# Nanobody variants against an ArsR family transcriptional regulator

The target was an ArsR family transcriptional regulator from the Rhizobium/Agrobacterium group.

Target sequence: MNNISLAEQPDFVETSAALLQAMANPARINILIILAEREVSVGPLSELVGLSQSALSQHLAKLRQAGLVSTRREAHTVYYICKSSAVLRILAILSEFYTKRTFFDT

Starting nanobody, numbered sequentially along the chain: EVQLVESGGGLVQPGRSLTLSCAASGFTVSNSLLGWYRQAPGKQRELVAAIFVLFTYYADSVKGRFTISRDNAKNSIYLQMNSLRPEDTALYYCAAVLLREPGGLYWGQGTQVTVSS

In silico complex, binder last:
């Protein structure tokens, strides 16, 4: 299995914009927060995020296409996980800013 | 109904340890911003420690001595307080911010910690 795209890889600006664009949605941020902690299959995940399975599947496809989540199959069940170091670090930074703004700026 | 219930406070000698607990109901702690505040007599309430997703925060005065943690199964957060000092004497409050509610800041009733000989 090979992850090499065609002869040319996207530059830093394009790669960063694509990552951020894939994350820039309230539903997808919520999905990533959950998947950063543990892997979850579609049924339970749709309940956790409050979306229909159809709507959830569309968001997961965008995240998967951007390389931010991956899947593991066990029998008839597909589990989603987020092991992206970039996503984890971005969520940590966003959490830090939100915590400081919420607790210090009041 | 959102509730936060603190426990674990008490009177302890300097240098000893206490663990504070905050049991949450009406929301899940795994997706919420939670923290511990304290207020000593005649002083303003100050943030001691906070936890959110992958981030933890500690006030400079407690770094290395206090540890915040989360137990999703018990829907609770904890504050492990080691090497307690008289200056740590205060009423300790658990606080939570629910991310999808405007003005969603909630407080517990507080638990007293007194560090004295």
């Amino acid at each position: 299995m090979n992850n090499i795209s065609l002869a040319e890889q996207p530059d830093f600006v394009e790669t960063s914009a694509a990552l951020l664009q894939a994350m820039a949605n309230p539903a997808r941020i919520n999905i990533l927060i959950i998947l950063a902690e543990r892997e979850v299959s579609v049924g339970p995940l749709s309940e956790l995020v409050g979306l229909s399975q159809s709507a959830l599947s569309q968001h997961l496809a965008k995240l998967r296409q951007a390389g931010l989540v991956s899947t593991r199959r066990e029998a008839h069940t597909v589990y989603y996980i987020c092991k992206s170091s970039a996503v984890l670090r971005i969520l940590a930074i966003l959490s830090e800013f939100y915590t400081k703004r919420t607790f210090f700026d009041t | 109904e959102v509730q936060l219930v603190e426990s674990g406070g008490g009177l302890v000698q300097p240098g000893r340890s206490l663990t504070l607990s905050c049991a949450a109901s009406g929301f899940t702690v795994s997706n919420s911003l939670l923290g511990w505040y304290r207020q000593a007599p005649g002083k303003q309430r100050e943030l001691v420690a906070a936890i959110f997703v992958l981030f933890t925060y500690y006030a400079d005065s407690v770094k290395g001595r206090f540890t915040i943690s989360r137990d999703n199964a018990k829907n609770s957060i904890y504050l492990q307080m080691n090497s307690l000092r008289p200056e740590d004497t205060a009423l300790y409050y658990c606080a939570a911010v629910l991310l999808r509610e405007p003005g969603g800041l909630y407080w517990g009733q507080g638990t007293q910690v007194t560090v004295s000989s």

All structures and binding outcomes here were computed, with no experimental measurement behind them.

## N31I/L33Y/Y57M

N31I/L33Y/Y57M gave a worse predicted binder than the starting design. In the binder's first antigen-binding loop, CDR1, polar Asn31 became a hydrophobic isoleucine and Leu33 a larger tyrosine, while Tyr57 in CDR2 became a flexible methionine. Neither the start nor this variant could be placed reliably on the target, so contacts could not explain the loss. The start remained the best design so far.

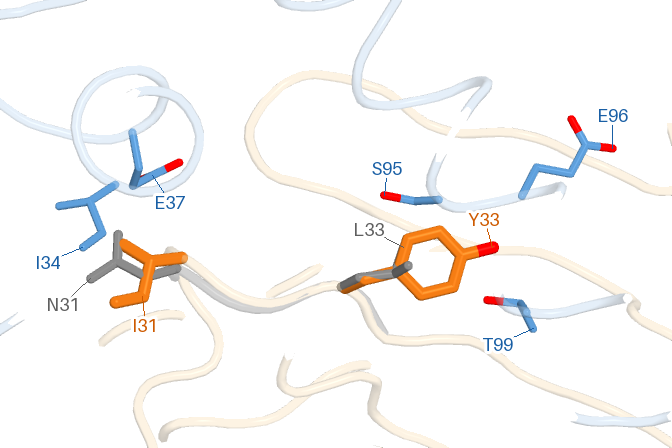
L33Y and N31I near target Glu37, Ser95, Glu96 and Thr99, with the old binder laid onto the new pose, old side chains in gray, new ones in orange and target residues in blue. These views use one predicted model apiece and draw its polar contacts as dashes; some don't hold up in repeat predictions, and the text doesn't count them.

## L34V/F52D/L99F

After L34V/F52D/L99F, the nanobody was predicted to bind more loosely. The mutations shortened Leu34 in CDR1, replaced Phe52 in CDR2 with aspartate and enlarged Leu99 in CDR3. Trading an aromatic ring for a small, charged group was the sharpest chemical change, but none of the three was tried alone, so none could take the blame.

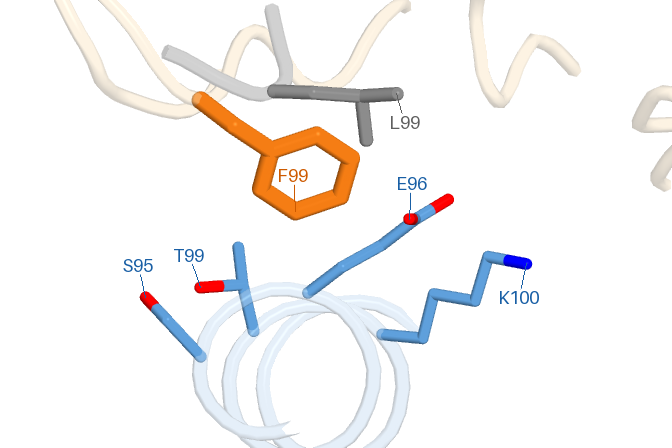
L99F with target Ser95, Glu96, Thr99 and Lys100.

## L33W

With L33W engineered into the binder, the target was expected to find it a looser partner. This single mutation put the largest aromatic side chain into CDR1. Position 33 may have had too little room for tryptophan, although no dependable model of the complex was available to show a clash.

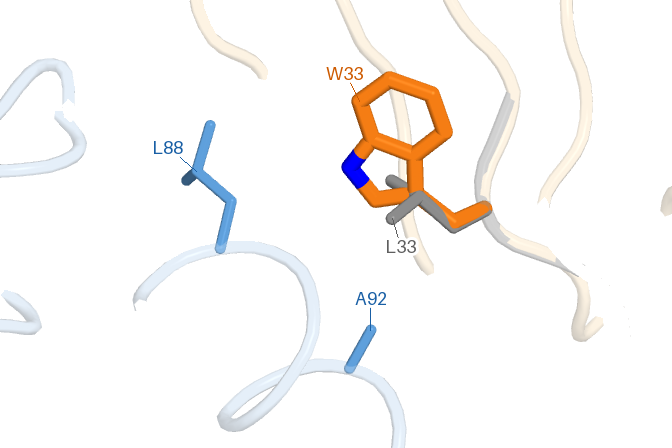
L33W with target Leu88 and Ala92.

## G35Y

Against the best design so far, G35Y lost on predicted binding. Gly35, at the end of CDR1, had no side chain, so tyrosine added considerable bulk at the base of the loop. That could have crowded neighbouring residues, but the binding geometry remained uncertain, and glycine stayed.

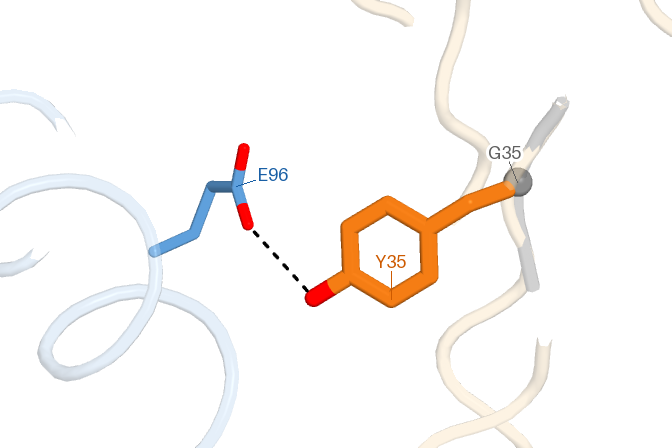
G35Y with target Glu96.

## F55Q

F55Q made for a worse binder in the predictions. Glutamine replaced the flat, hydrophobic ring of Phe55 in CDR2 with a flexible, polar amide. Neither design had a trustworthy placement on the target, but the result suggested that hydrogen-bonding groups were no substitute for the ring.

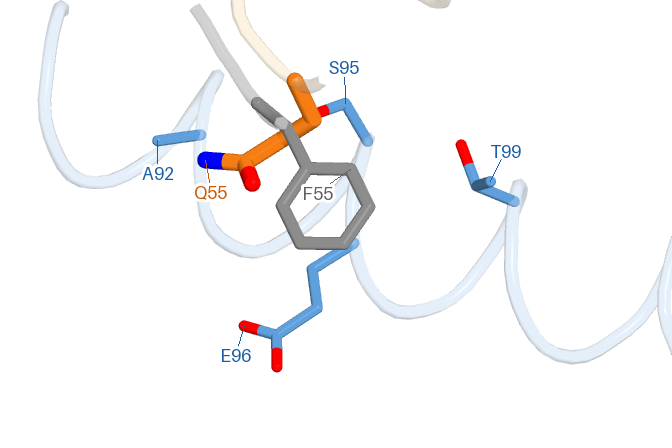
F55Q with target Ala92, Ser95, Glu96 and Thr99.

## L33T/V53Y/Y57K

After L33T/V53Y/Y57K, the modelled binding was weaker. Leu33 in CDR1 became a smaller, polar threonine, while CDR2 gained a ring at position 53 and exchanged another for a positive charge at position 57. Size, polarity and charge all moved together, and there were no reliable contacts to separate their effects.

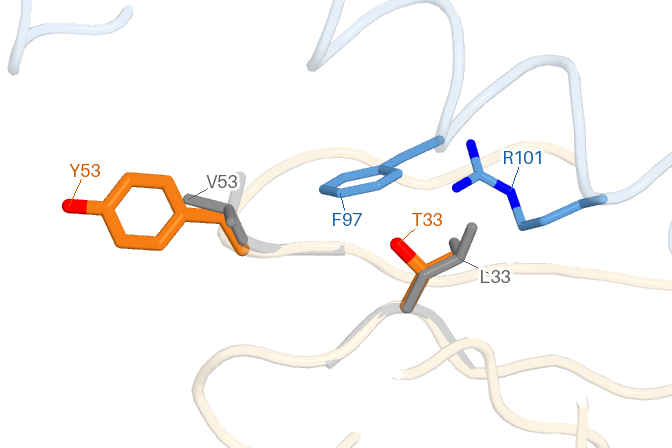
L33T and V53Y with target Phe97 and Arg101.

## F55T

Once F55T was built in, the nanobody was predicted to be a looser partner for the target. Threonine offered a hydroxyl on a short, branched side chain, with much less reach than phenylalanine. The complex again could not be modelled with confidence, but together with F55Q this suggested that CDR2 needed a broad packing surface here.

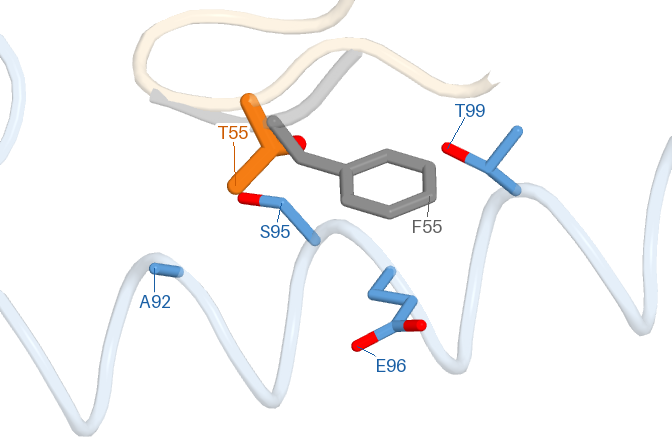
F55T with target Ala92, Ser95, Glu96 and Thr99.

## F55M

Compared with the best design so far, F55M fell behind on computed binding. Methionine kept this CDR2 position hydrophobic and fairly large, so added polarity could not account for all the losses there. The flat, rigid shape of the ring probably mattered too, an inference drawn from the substitutions alone because the contacts were unresolved.

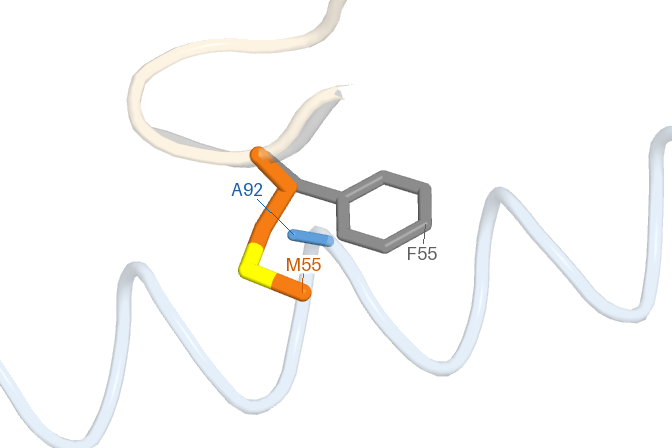
F55M with target Ala92.

## L33D/V53A/Y57F

L33D/V53A/Y57F produced a worse predicted binder. It placed a negative charge in CDR1 and trimmed CDR2, shrinking Val53 and removing the hydroxyl of Tyr57. Burying aspartate without a partner is costly, and smaller side chains can leave gaps, but with no settled orientation on the target, neither explanation could be checked.

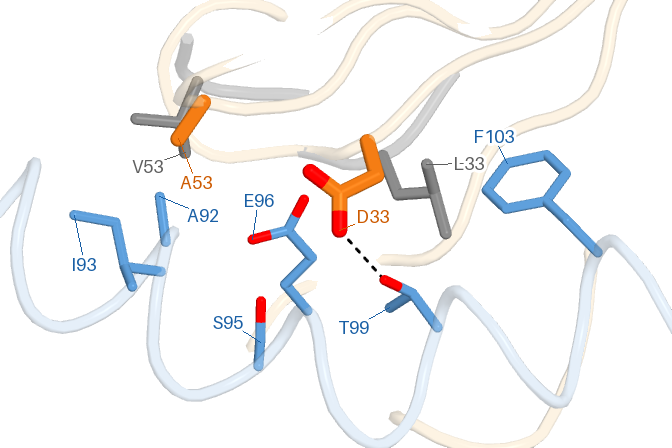
L33D and V53A with target Ala92, Ile93, Ser95, Glu96, Thr99 and Phe103.

## S30N/L33H/L54I

After S30N/L33H/L54I, the binder was expected to hold the target more loosely. CDR1 received an amide at position 30 and a polar ring at position 33, while Leu54 in CDR2 became its isomer, which branches closer to the backbone. Even such a conservative swap can alter packing, and the models were too uncertain to single out a cause.

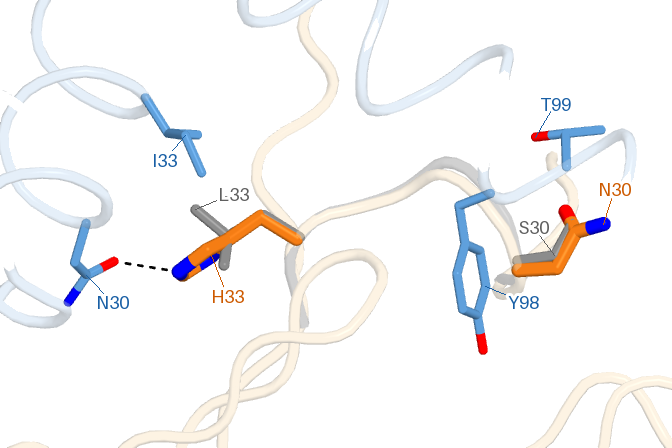
L33H and S30N with target Asn30, Ile33, Tyr98 and Thr99.

## N31H

With N31H in place, the target was predicted to find the nanobody a roughly unchanged partner. Histidine and asparagine can both donate and accept hydrogen bonds, which may be why CDR1 tolerated the exchange. The binder still lacked a convincing position on the target, and the mutation was not carried forward.

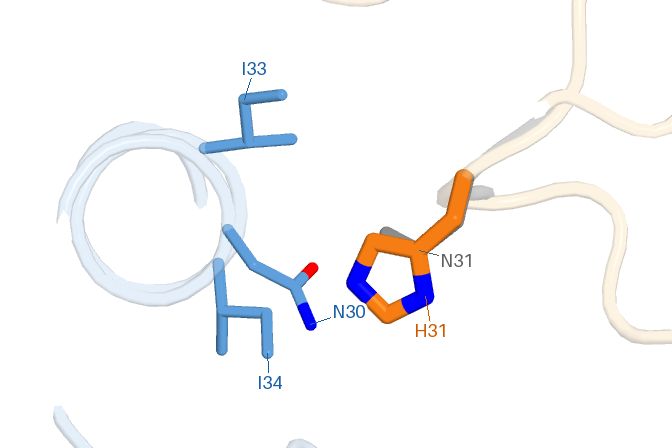
N31H with target Asn30, Ile33 and Ile34.

## S30R/F55Q/R100Y

Against the best design so far, still the start, S30R/F55Q/R100Y lost on modelled binding. It added an arginine to CDR1, replaced one in CDR3 with tyrosine and removed the ring at position 55 in CDR2. F55Q had been unfavorable alone and could have accounted for the loss. Without reliable contacts, the effects of its companions remained unknown.

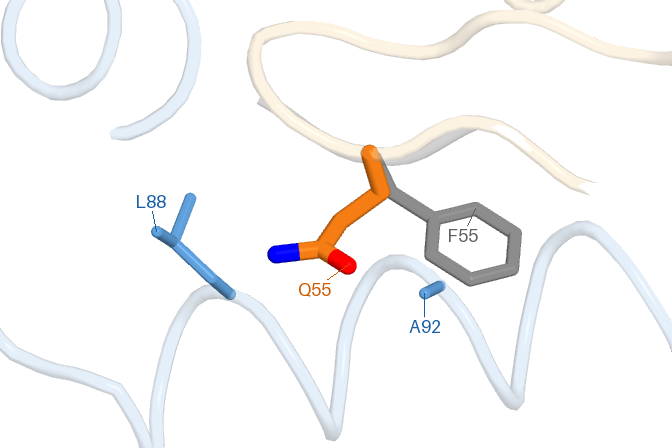
F55Q with target Leu88 and Ala92.

## F55Y

F55Y gave a better predicted binder and became the best design so far. With Phe55 the nanobody had no well-defined placement, whereas now Tyr55 in CDR2 rested against Ser95, Glu96 and Thr99 on a target helix.

Tyrosine kept the ring that glutamine, threonine and methionine had lacked, and added a hydroxyl. That combination plausibly suited a polar patch, offering a flat face for packing and a tip compatible with polar neighbours or water. No specific hydrogen bond was identified for the hydroxyl.

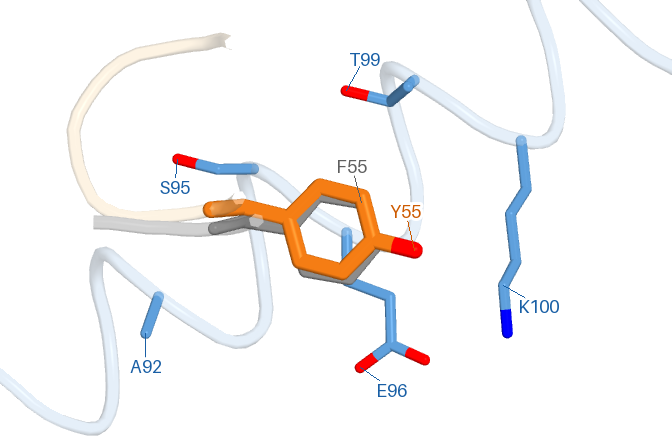
F55Y with target Ala92, Ser95, Glu96, Thr99 and Lys100.

## V97G

After V97G, the binder was predicted to bind more tightly, and the mutation was kept alongside F55Y. Val97 in CDR3 had packed against target Thr102 and Phe103, while Gly97 only grazed Thr102, so the local contacts alone did not explain the gain.

The interface also shifted elsewhere. Binder Leu54 left target Leu88 and Ala92 for Leu91 and formed a backbone hydrogen bond to target Ser95. Binder Leu105 came against target Phe103, and binder Asn72 lost its hydrogen bond to target Glu37. Removing the valine side chain may have given the loops room or flexibility to settle into a better overall fit.

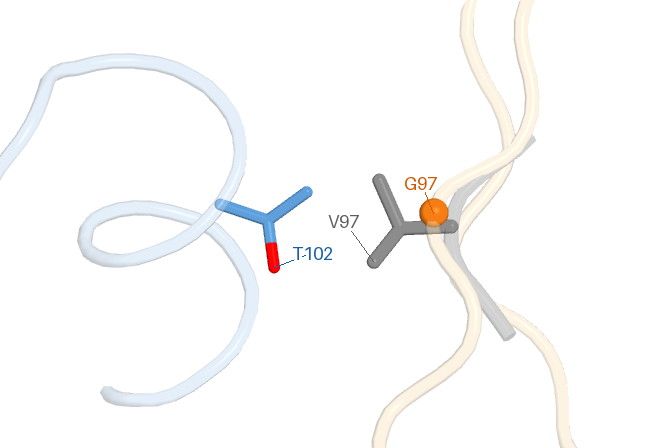
V97G with target Thr102, the old binder laid onto the new pose.

## L54K

With L54K engineered in, the target was expected to find the binder a far looser partner. Leu54 in CDR2 had lain against target Leu91 and made the backbone hydrogen bond to target Ser95. With lysine, the nanobody could no longer be placed reliably. Lysine has the same backbone groups, so the likelier problem was a charged side chain at a hydrophobic contact. Leucine was retained.

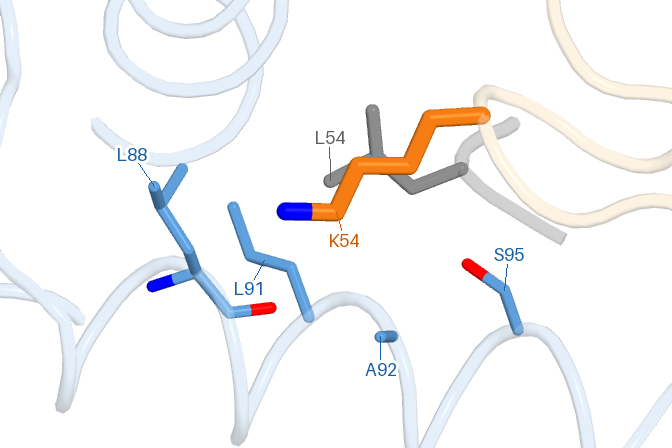
L54K laid onto the earlier design's pose, with target Leu88, Leu91, Ala92 and Ser95.

## L33A/V53I/L98F

Against the best design so far, L33A/V53I/L98F won on predicted binding, and all three mutations were carried forward. In CDR1, Leu33 had contacted target Tyr98, Thr99 and Thr102, whereas Ala33 sat against Thr102 and Phe103. In CDR2, Ile53 met target Ile33, as Val53 had. Binder position 98 in CDR3 made no consistent target contact as either leucine or phenylalanine.

Alanine may have let the target helix sit closer, isoleucine may have filled its hydrophobic contact more fully, and phenylalanine could have influenced the shape of CDR3. No variant isolated any of these mutations, so the credit belonged to the set.

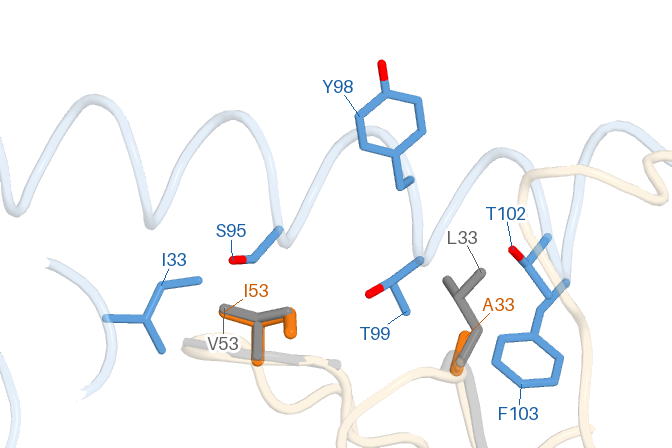
L33A and V53I with target Ile33, Ser95, Tyr98, Thr99, Thr102 and Phe103.

## A95Y

A95Y yielded a far worse predicted binder and was not kept. Binder Ala95, at the base of CDR3, had made only glancing contact with target Phe103, and with tyrosine there the complex lost its well-defined arrangement. The large ring probably intruded on space needed by Phe103 or by the binder residues around it. A light contact did not necessarily mean there was room to grow.

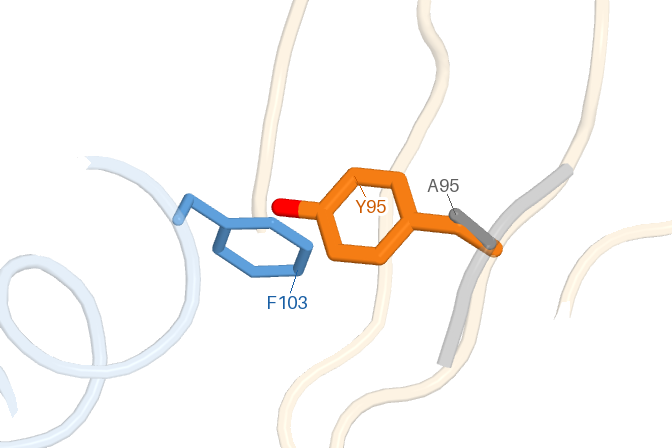
A95Y laid onto the earlier design's pose, with target Phe103.

## The final design: L33A/V53I/F55Y/V97G/L98F

The best design overall combined L33A/V53I/F55Y/V97G/L98F. It was predicted to bind far better than the start, although its interface was modelled with only moderate confidence.

Final sequence: EVQLVESGGGLVQPGRSLTLSCAASGFTVSNSALGWYRQAPGKQRELVAAIFILYTYYADSVKGRFTISRDNAKNSIYLQMNSLRPEDTALYYCAAGFLREPGGLYWGQGTQVTVSS

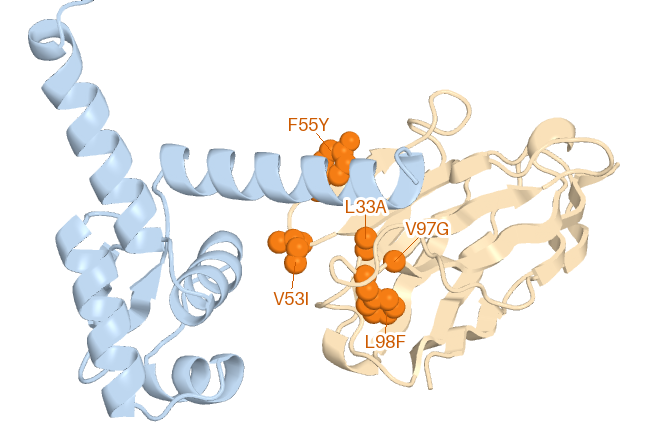
The whole final complex, with the target in pale blue, the binder in pale orange and the side chains that differ from the start as orange spheres.

## What this target wants from a binder

The predictions favored a largely hydrophobic and aromatic surface laid against the target's helices. Target Phe103 was a focal point, surrounded by binder Ala33, Ala50 and Leu105 and the framework residues Tyr37 and Leu47. Binder Leu47 and Tyr57 covered the neighbouring target Phe104, while binder Phe52 and Leu99 met target Tyr98. These roles came from the final model, and most were never tested by a single mutation.

The clearest preferences lay in CDR2. At binder position 55, facing target Ser95, Glu96 and Thr99, the predictions favored an aromatic ring, with tyrosine ahead of phenylalanine. At position 54 they favored leucine, which in the final model touched target Ala36 and Leu91 and kept its backbone hydrogen bond to Ser95. An aliphatic side chain at binder position 53 appeared to suit target Ile33.

Near target Thr102 and Phe103, small binder residues were favored: glycine at 97, alanine at 95 and, as part of a combined change, alanine at 33. The predictions argued against tryptophan at 33, tyrosine at 35 and loss of the ring at 55, and most strongly against lysine at 54 and tyrosine at 95.